User: The target is an HU domain-containing protein from Flavobacterium.

Target sequence: MAVPFTAVGRTNPSQPKNPLRYYPRATQSGVVDLEELSERVSASCSATPSDCSAVIIGLVTEISKSLDQGNIVRLGQLGSFQVSVQGTSSPSPEELTSKNISRSSIVFRPGKKLKTMLNQLKFYKKK

Starting minibinder: SEEEFEKMGLMVLYQLAQLIARLWNEGYSLKEMEKEVRKFLKELKKDPYAYAAWIKLIKEMLGLN

This is the structural model for those sequences.
Amino acid sequence: MAVPFTAVGRTNPSQPKNPLRYYPRATQSGVVDLEELSERVSASCSATPSDCSAVIIGLVTEISKSLDQGNIVRLGQLGSFQVSVQGTSSPSPEELTSKNISRSSIVFRPGKKLKTMLNQLKFYKKK
Amino acid sequence: SEEEFEKMGLMVLYQLAQLIARLWNEGYSLKEMEKEVRKFLKELKKDPYAYAAWIKLIKEMLGLN
Repeated sequence: MAVPFTAVGRTNPSQPKNPLRYYPRATQSGVVDLEELSERVSASCSATPSDCSAVIIGLVTEISKSLDQGNIVRLGQLGSFQVSVQGTSSPSPEELTSKNISRSSIVFRPGKKLKTMLNQLKFYKKK
Repeated sequence: SEEEFEKMGLMVLYQLAQLIARLWNEGYSLKEMEKEVRKFLKELKKDPYAYAAWIKLIKEMLGLN
């Protein structure tokens, strides 16, 4: 697994005179889109469209592999998956290493089509 | 209606996306993720309307007819 990251300098807004502290921010190795995922799934499972379970399992597998390689995975207007990192700061960019990364997680960012559906949801309270 | 059917498909896909993210974040191996996704699909098939809506959306997303 190799997710690229950079050092990002930040000031404390309450204490702007202090020297910058540098934090890790995940970057990207590249972007994998629906066309590429579709080709990878087709190649790996040889499934016909009528067996969508096998297609979906292949899709999940290829999404996970792509994320492990540090790619953004874009599902068109549905949304995208990307790795986010959290960690500790260093006094300079040169001192920031992967040891400053304490956690990584996947963030799914809803796309336009999904956001529209979510904005139109109606809610009711249930006991 | 066709709009309600599409909303159902989108909701199912959102649930699947959330599942993928959760399993990855919890450190599941690819084999473990496959098992959980198969469980998700098994439960989805119990609702034929939701399953059909999901199938239509998946075919559109992957360019299948």

Expert: All structures and binding outcomes here are computed predictions, not experimental measurements.

User: What does changing the binder's leucine 13 to phenylalanine do?

Expert: It is computed to be favorable, and this variant becomes the template for further mutations. Leu13 rests against target Leu78, while Phe13 also reaches Leu75 and Leu114. The larger ring probably fills this hydrophobic patch more completely.

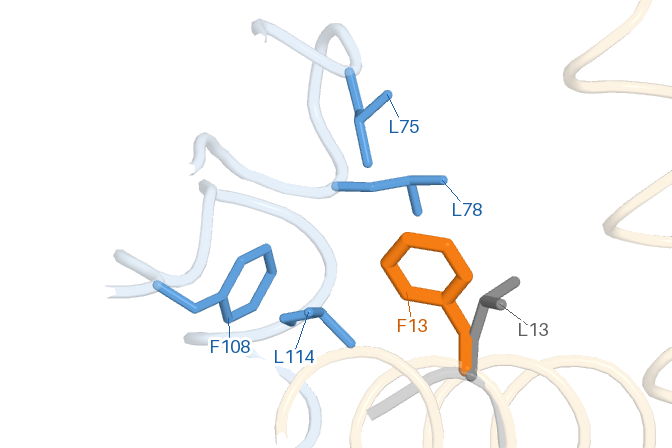
Leucine 13 (gray) to phenylalanine (orange), with target Leu75, Leu78, Phe108 and Leu114 in blue. These views use one predicted model apiece and draw its polar contacts as dashes; the discussion ignores those that don't recur across predictions.

User: And methionine 11 to glutamine?

Expert: The step is computed to be neutral, so the template stays. Glutamine retains methionine's contact with target Met117 but loses Leu121, and binder Lys7 slips off Met117. Those lost contacts appear dispensable.

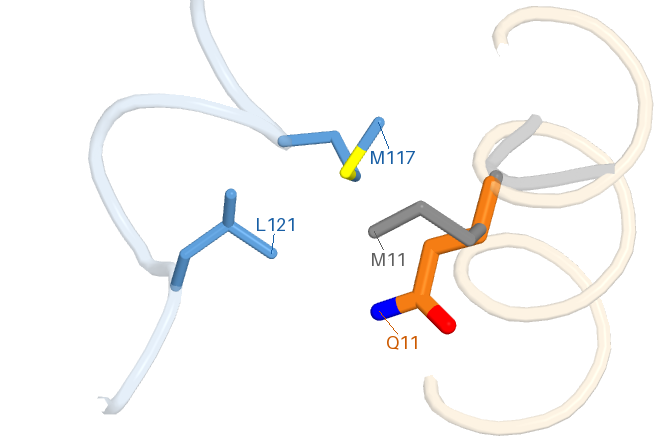
Methionine 11 to glutamine, beside target Met117 and Leu121.

User: What about tyrosine 14 to valine?

Expert: This is computed to be strongly unfavorable and is dropped. Tyr14 nestles among target Phe108, Pro110, Leu114 and Leu118. With valine, the binder cannot be placed reliably, which suggests that the ring anchors the interface.

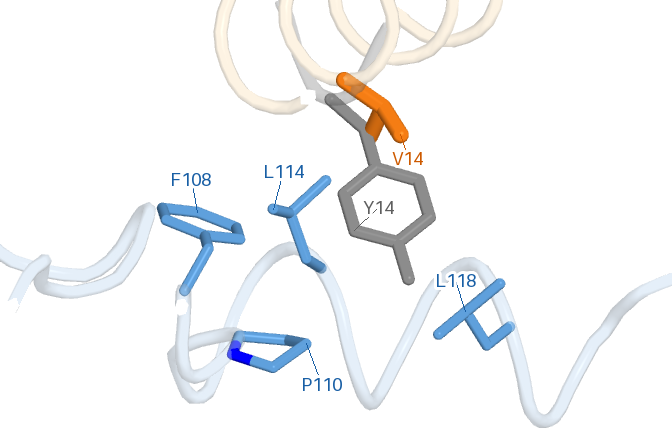
Tyrosine 14 to valine, with target Phe108, Pro110, Leu114 and Leu118.

User: How does tryptophan 54 to phenylalanine fare, in the third helix?

Expert: Computed to be favorable, it joins the template. Either ring lies against target Ile56. Elsewhere, binder Leu16 gains target Val60, while binder Ile58 loses Ile56. A smaller ring may let the helices settle differently, but the contacts offer no clear explanation.

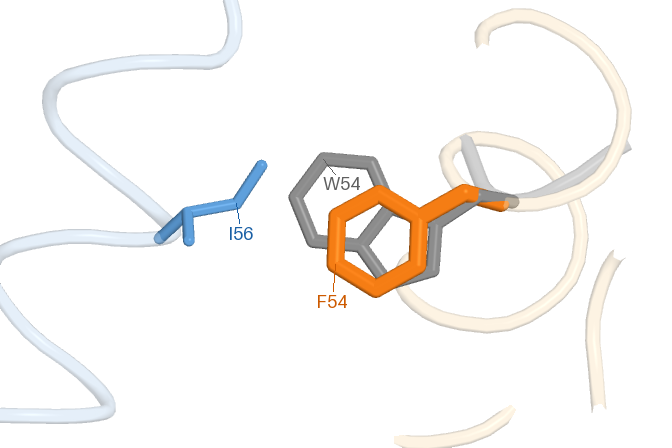
Tryptophan 54 to phenylalanine, next to target Ile56.

User: Back in the first helix, isoleucine 20 to valine?

Expert: The computed effect is neutral, and Ile20 remains. Valine, a carbon smaller, still meets target Val60 and Phe81 but no longer Ile63, and binder Leu30 loses target Thr61. The remaining hydrophobic contact seems sufficient.

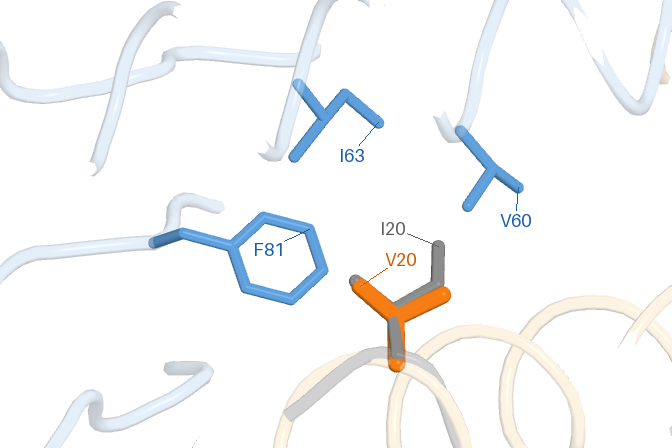
Isoleucine 20 to valine, among target Val60, Ile63 and Phe81.

User: What about leucine 62 to threonine together with leucine 64 to valine?

Expert: The pair is computed to be neutral and is not kept. Leu62, late in the third helix, touches target Ser38 and makes a backbone hydrogen bond to it, whereas threonine only grazes Ser38 and Val55. In the binder's tail, either residue at 64 contacts target Val55.

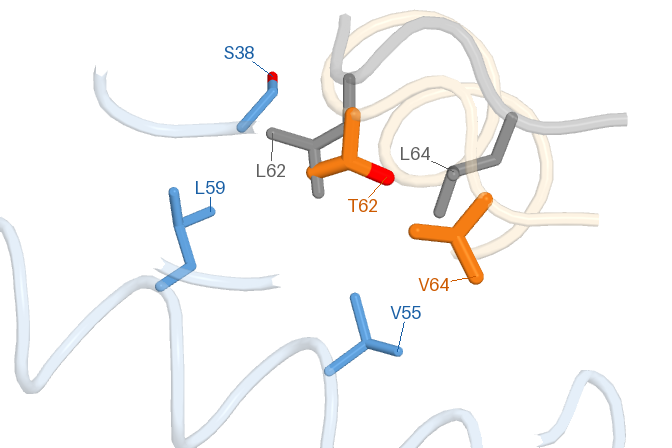
Leucine 62 to threonine and leucine 64 to valine, near target Ser38, Val55 and Leu59.

User: What does tyrosine 14 to valine do on the current template?

Expert: Here it is computed to be unfavorable, so Tyr14 stays. Valine reaches only target Leu114, giving up Phe108, Pro110 and Leu118, and is probably too short to span this surface. Binder Lys7 also loses its hydrogen bond to target Gln120, and binder Met11 its contact with Leu121.

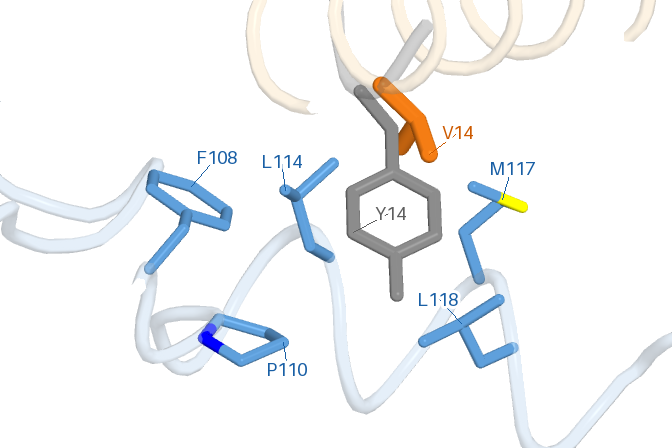
Tyrosine 14 to valine, with target Phe108, Pro110, Leu114, Met117 and Leu118.

User: And alanine 17 to isoleucine?

Expert: That mutation is computed to be neutral, leaving the template unchanged. Both side chains face target Phe81 and Phe108 from the first helix. Nearby contacts shift, with binder Phe13 losing Phe108 and binder Trp24 gaining target Val83 and Ser105, so gains and losses may cancel.

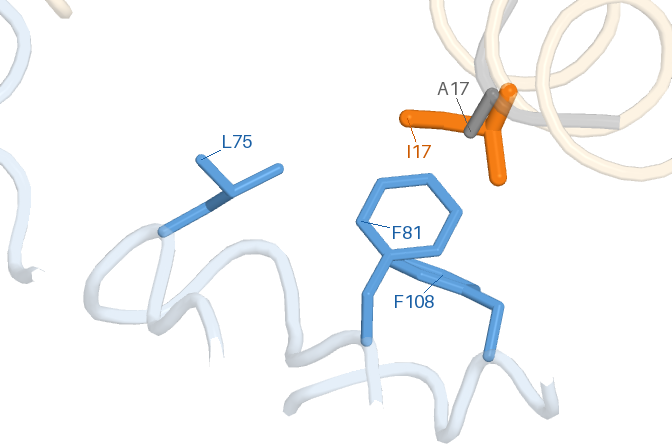
Alanine 17 to isoleucine, facing target Leu75, Phe81 and Phe108.

User: How about lysine 7 to tyrosine?

Expert: It is computed to make little difference and is set aside. Like lysine, tyrosine leans on target Met117 and hydrogen-bonds to Gln120. Its added packing against Gln120 brings no evident benefit.

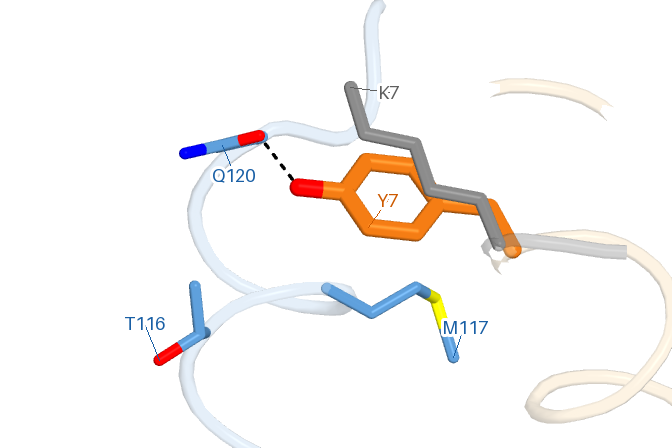
Lysine 7 to tyrosine, near target Thr116, Met117 and Gln120.

User: What happens with methionine 61 to serine?

Expert: The result is computed to be neutral, and Met61 is retained. Methionine reaches from the third helix to target Leu34, Leu59 and Leu78, while the small, polar serine keeps only Leu34. New contacts may compensate: binder Leu57 meets Leu78, and binder Ile55 and Ile58 meet target Ile56.

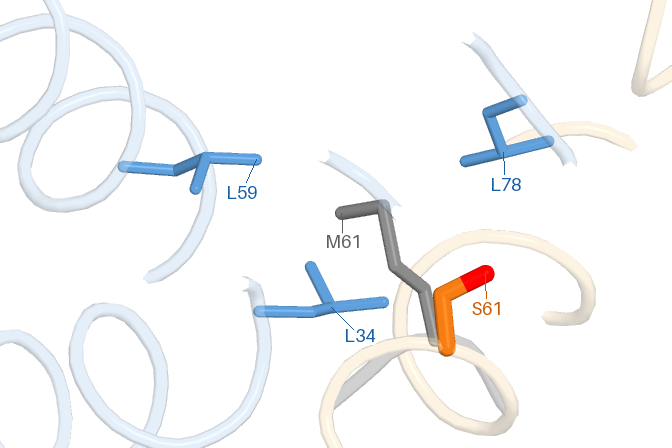
Methionine 61 to serine, with target Leu34, Leu59 and Leu78.

User: And lysine 7 to glutamate?

Expert: Reversing the charge is computed to be neutral, so the template holds. Glutamate stays against target Met117 without the hydrogen bond to Gln120, implying that neither that bond nor the positive charge matters much.

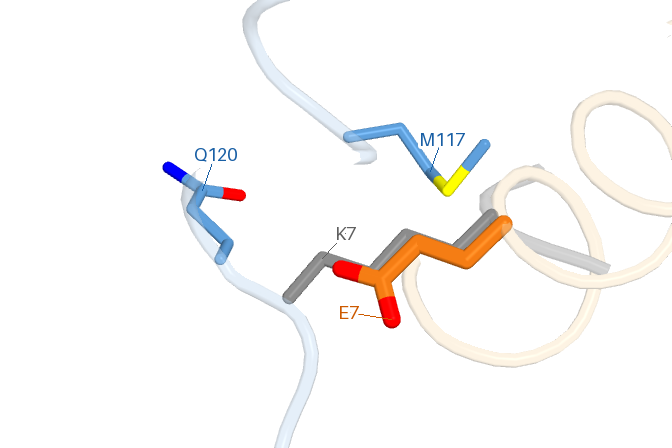
Lysine 7 to glutamate, beside target Met117 and Gln120.

User: What about glutamate 6 to glutamine plus lysine 7 to alanine?

Expert: Together they are computed to be neutral, and neither is adopted. Glutamine gives up the salt bridge to target Lys113 and merely brushes it. Alanine loses target Gln120 and hardly reaches Met117. This end of the first helix seems to contribute little.

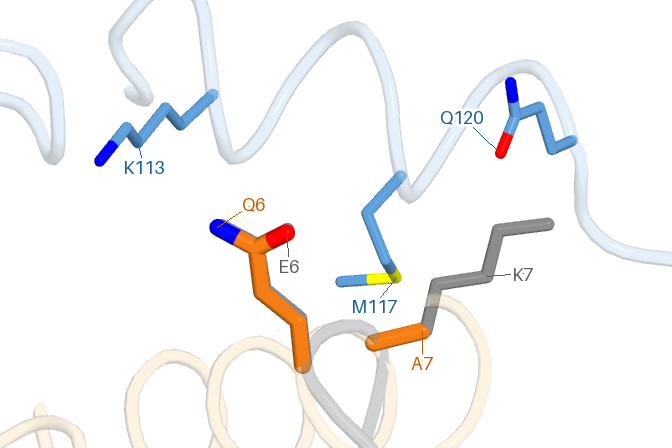
Glutamate 6 to glutamine and lysine 7 to alanine, with target Lys113, Met117 and Gln120.

User: How does tryptophan 24 to methionine fare with tyrosine 49 to phenylalanine?

Expert: This step is computed to be favorable, and both mutations enter the template. Met24, late in the first helix, keeps tryptophan's contacts with target Ser64, Leu67 and Ile106 but lacks its hydrogen bond to Asp68. Position 49, in the third helix, has no lasting target contact before or after. The contacts do not explain the gain, and neither mutation can be credited alone.

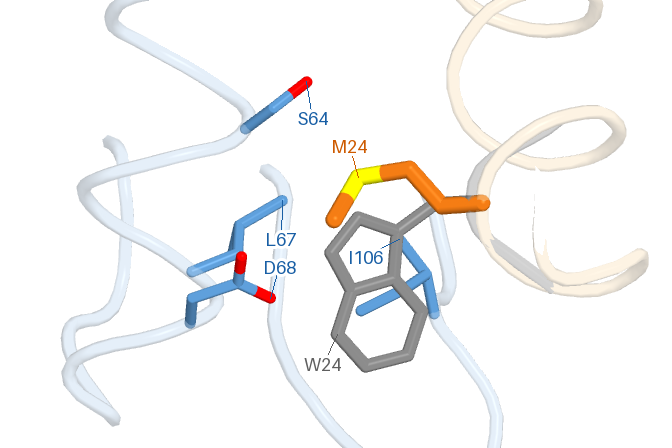
Tryptophan 24 to methionine, among target Ser64, Leu67, Asp68 and Ile106.

User: And methionine 11 to lysine?

Expert: Lysine is computed to be neutral and is not carried forward. It loses target Leu121 and only skims Met117, while binder Lys45 loses its hydrogen bond to target Ser53. As with glutamine, position 11 appears not to need a hydrophobic residue.

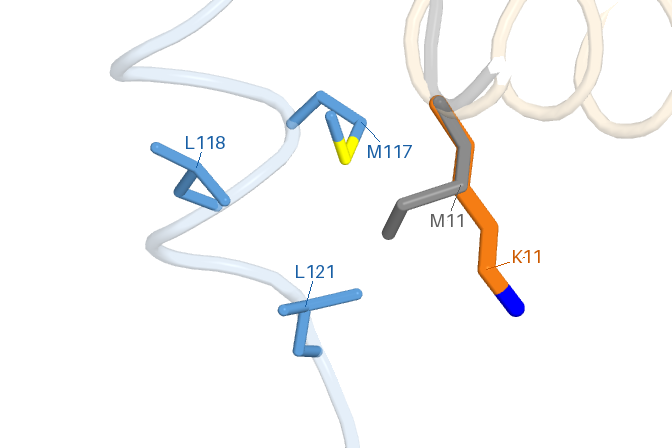
Methionine 11 to lysine, near target Met117, Leu118 and Leu121.

User: What does glutamate 6 to glutamine do by itself?

Expert: Alone, it is computed to be neutral, so Glu6 stays. The salt bridge to target Lys113 disappears with no stable contact replacing it. Exposed charge pairs often add little because water competes for them, which may apply here.

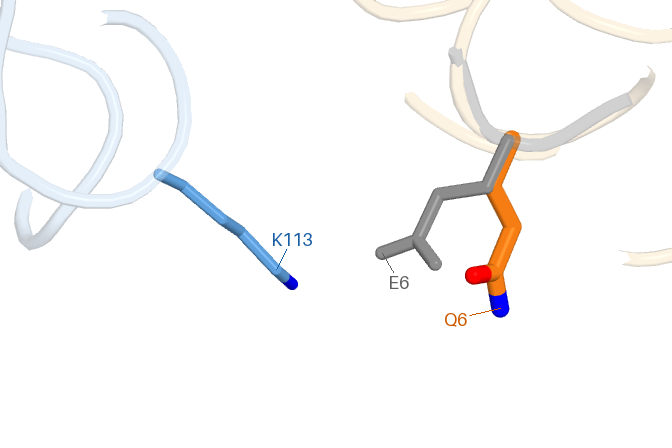
Glutamate 6 to glutamine, beside target Lys113.

User: How about methionine 24 to leucine?

Expert: The swap is computed to be neutral, and the template keeps Met24. Leucine holds on to target Ile106 but loses Ser64 and Leu67, suggesting that methionine's longer reach is not essential.

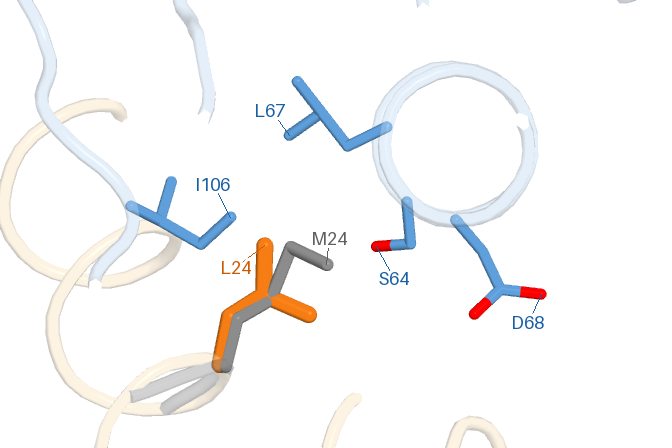
Methionine 24 to leucine, with target Ser64, Leu67, Asp68 and Ile106.

User: Which design ranks highest overall?

Expert: It combines leucine 13 to phenylalanine, tryptophan 24 to methionine, tyrosine 49 to phenylalanine and tryptophan 54 to phenylalanine. Its binding is computed to be far more favorable than the starting design's.

Its sequence is: SEEEFEKMGLMVFYQLAQLIARLMNEGYSLKEMEKEVRKFLKELKKDPFAYAAFIKLIKEMLGLN

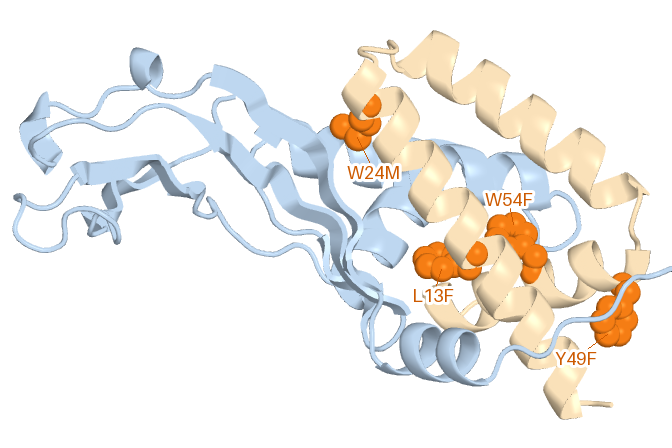
The whole final complex, with the target pale blue, the binder pale orange and the mutated side chains as orange spheres.

User: What does this target want from a binder?

Expert: The predictions favor a hydrophobic face on the first helix, with aromatic rings at 13 and 14. Binder Phe13 covers target Leu75, Leu78, Phe108 and Leu114, and binder Tyr14 spans target Phe108, Pro110, Leu114 and Leu118. Along that face, alanine or isoleucine suits 17, and isoleucine or valine suits 20. The second helix, unchanged throughout, sets Val37 and Leu41 against the target helix carrying Ile56, Ile57 and Val60.

Phenylalanine is preferred to tryptophan at binder position 54. Methionine or leucine serves at 24 alongside Phe49, though the separate effects of those positions are unknown.

The main thing to avoid is shrinking Tyr14 to a short side chain such as valine. Binder positions 6, 7, 11, 61, 62 and 64 tolerate the substitutions tried, so predicted binding seems to depend more on hydrophobic fit in the center than on salt bridges or hydrogen bonds at the edges.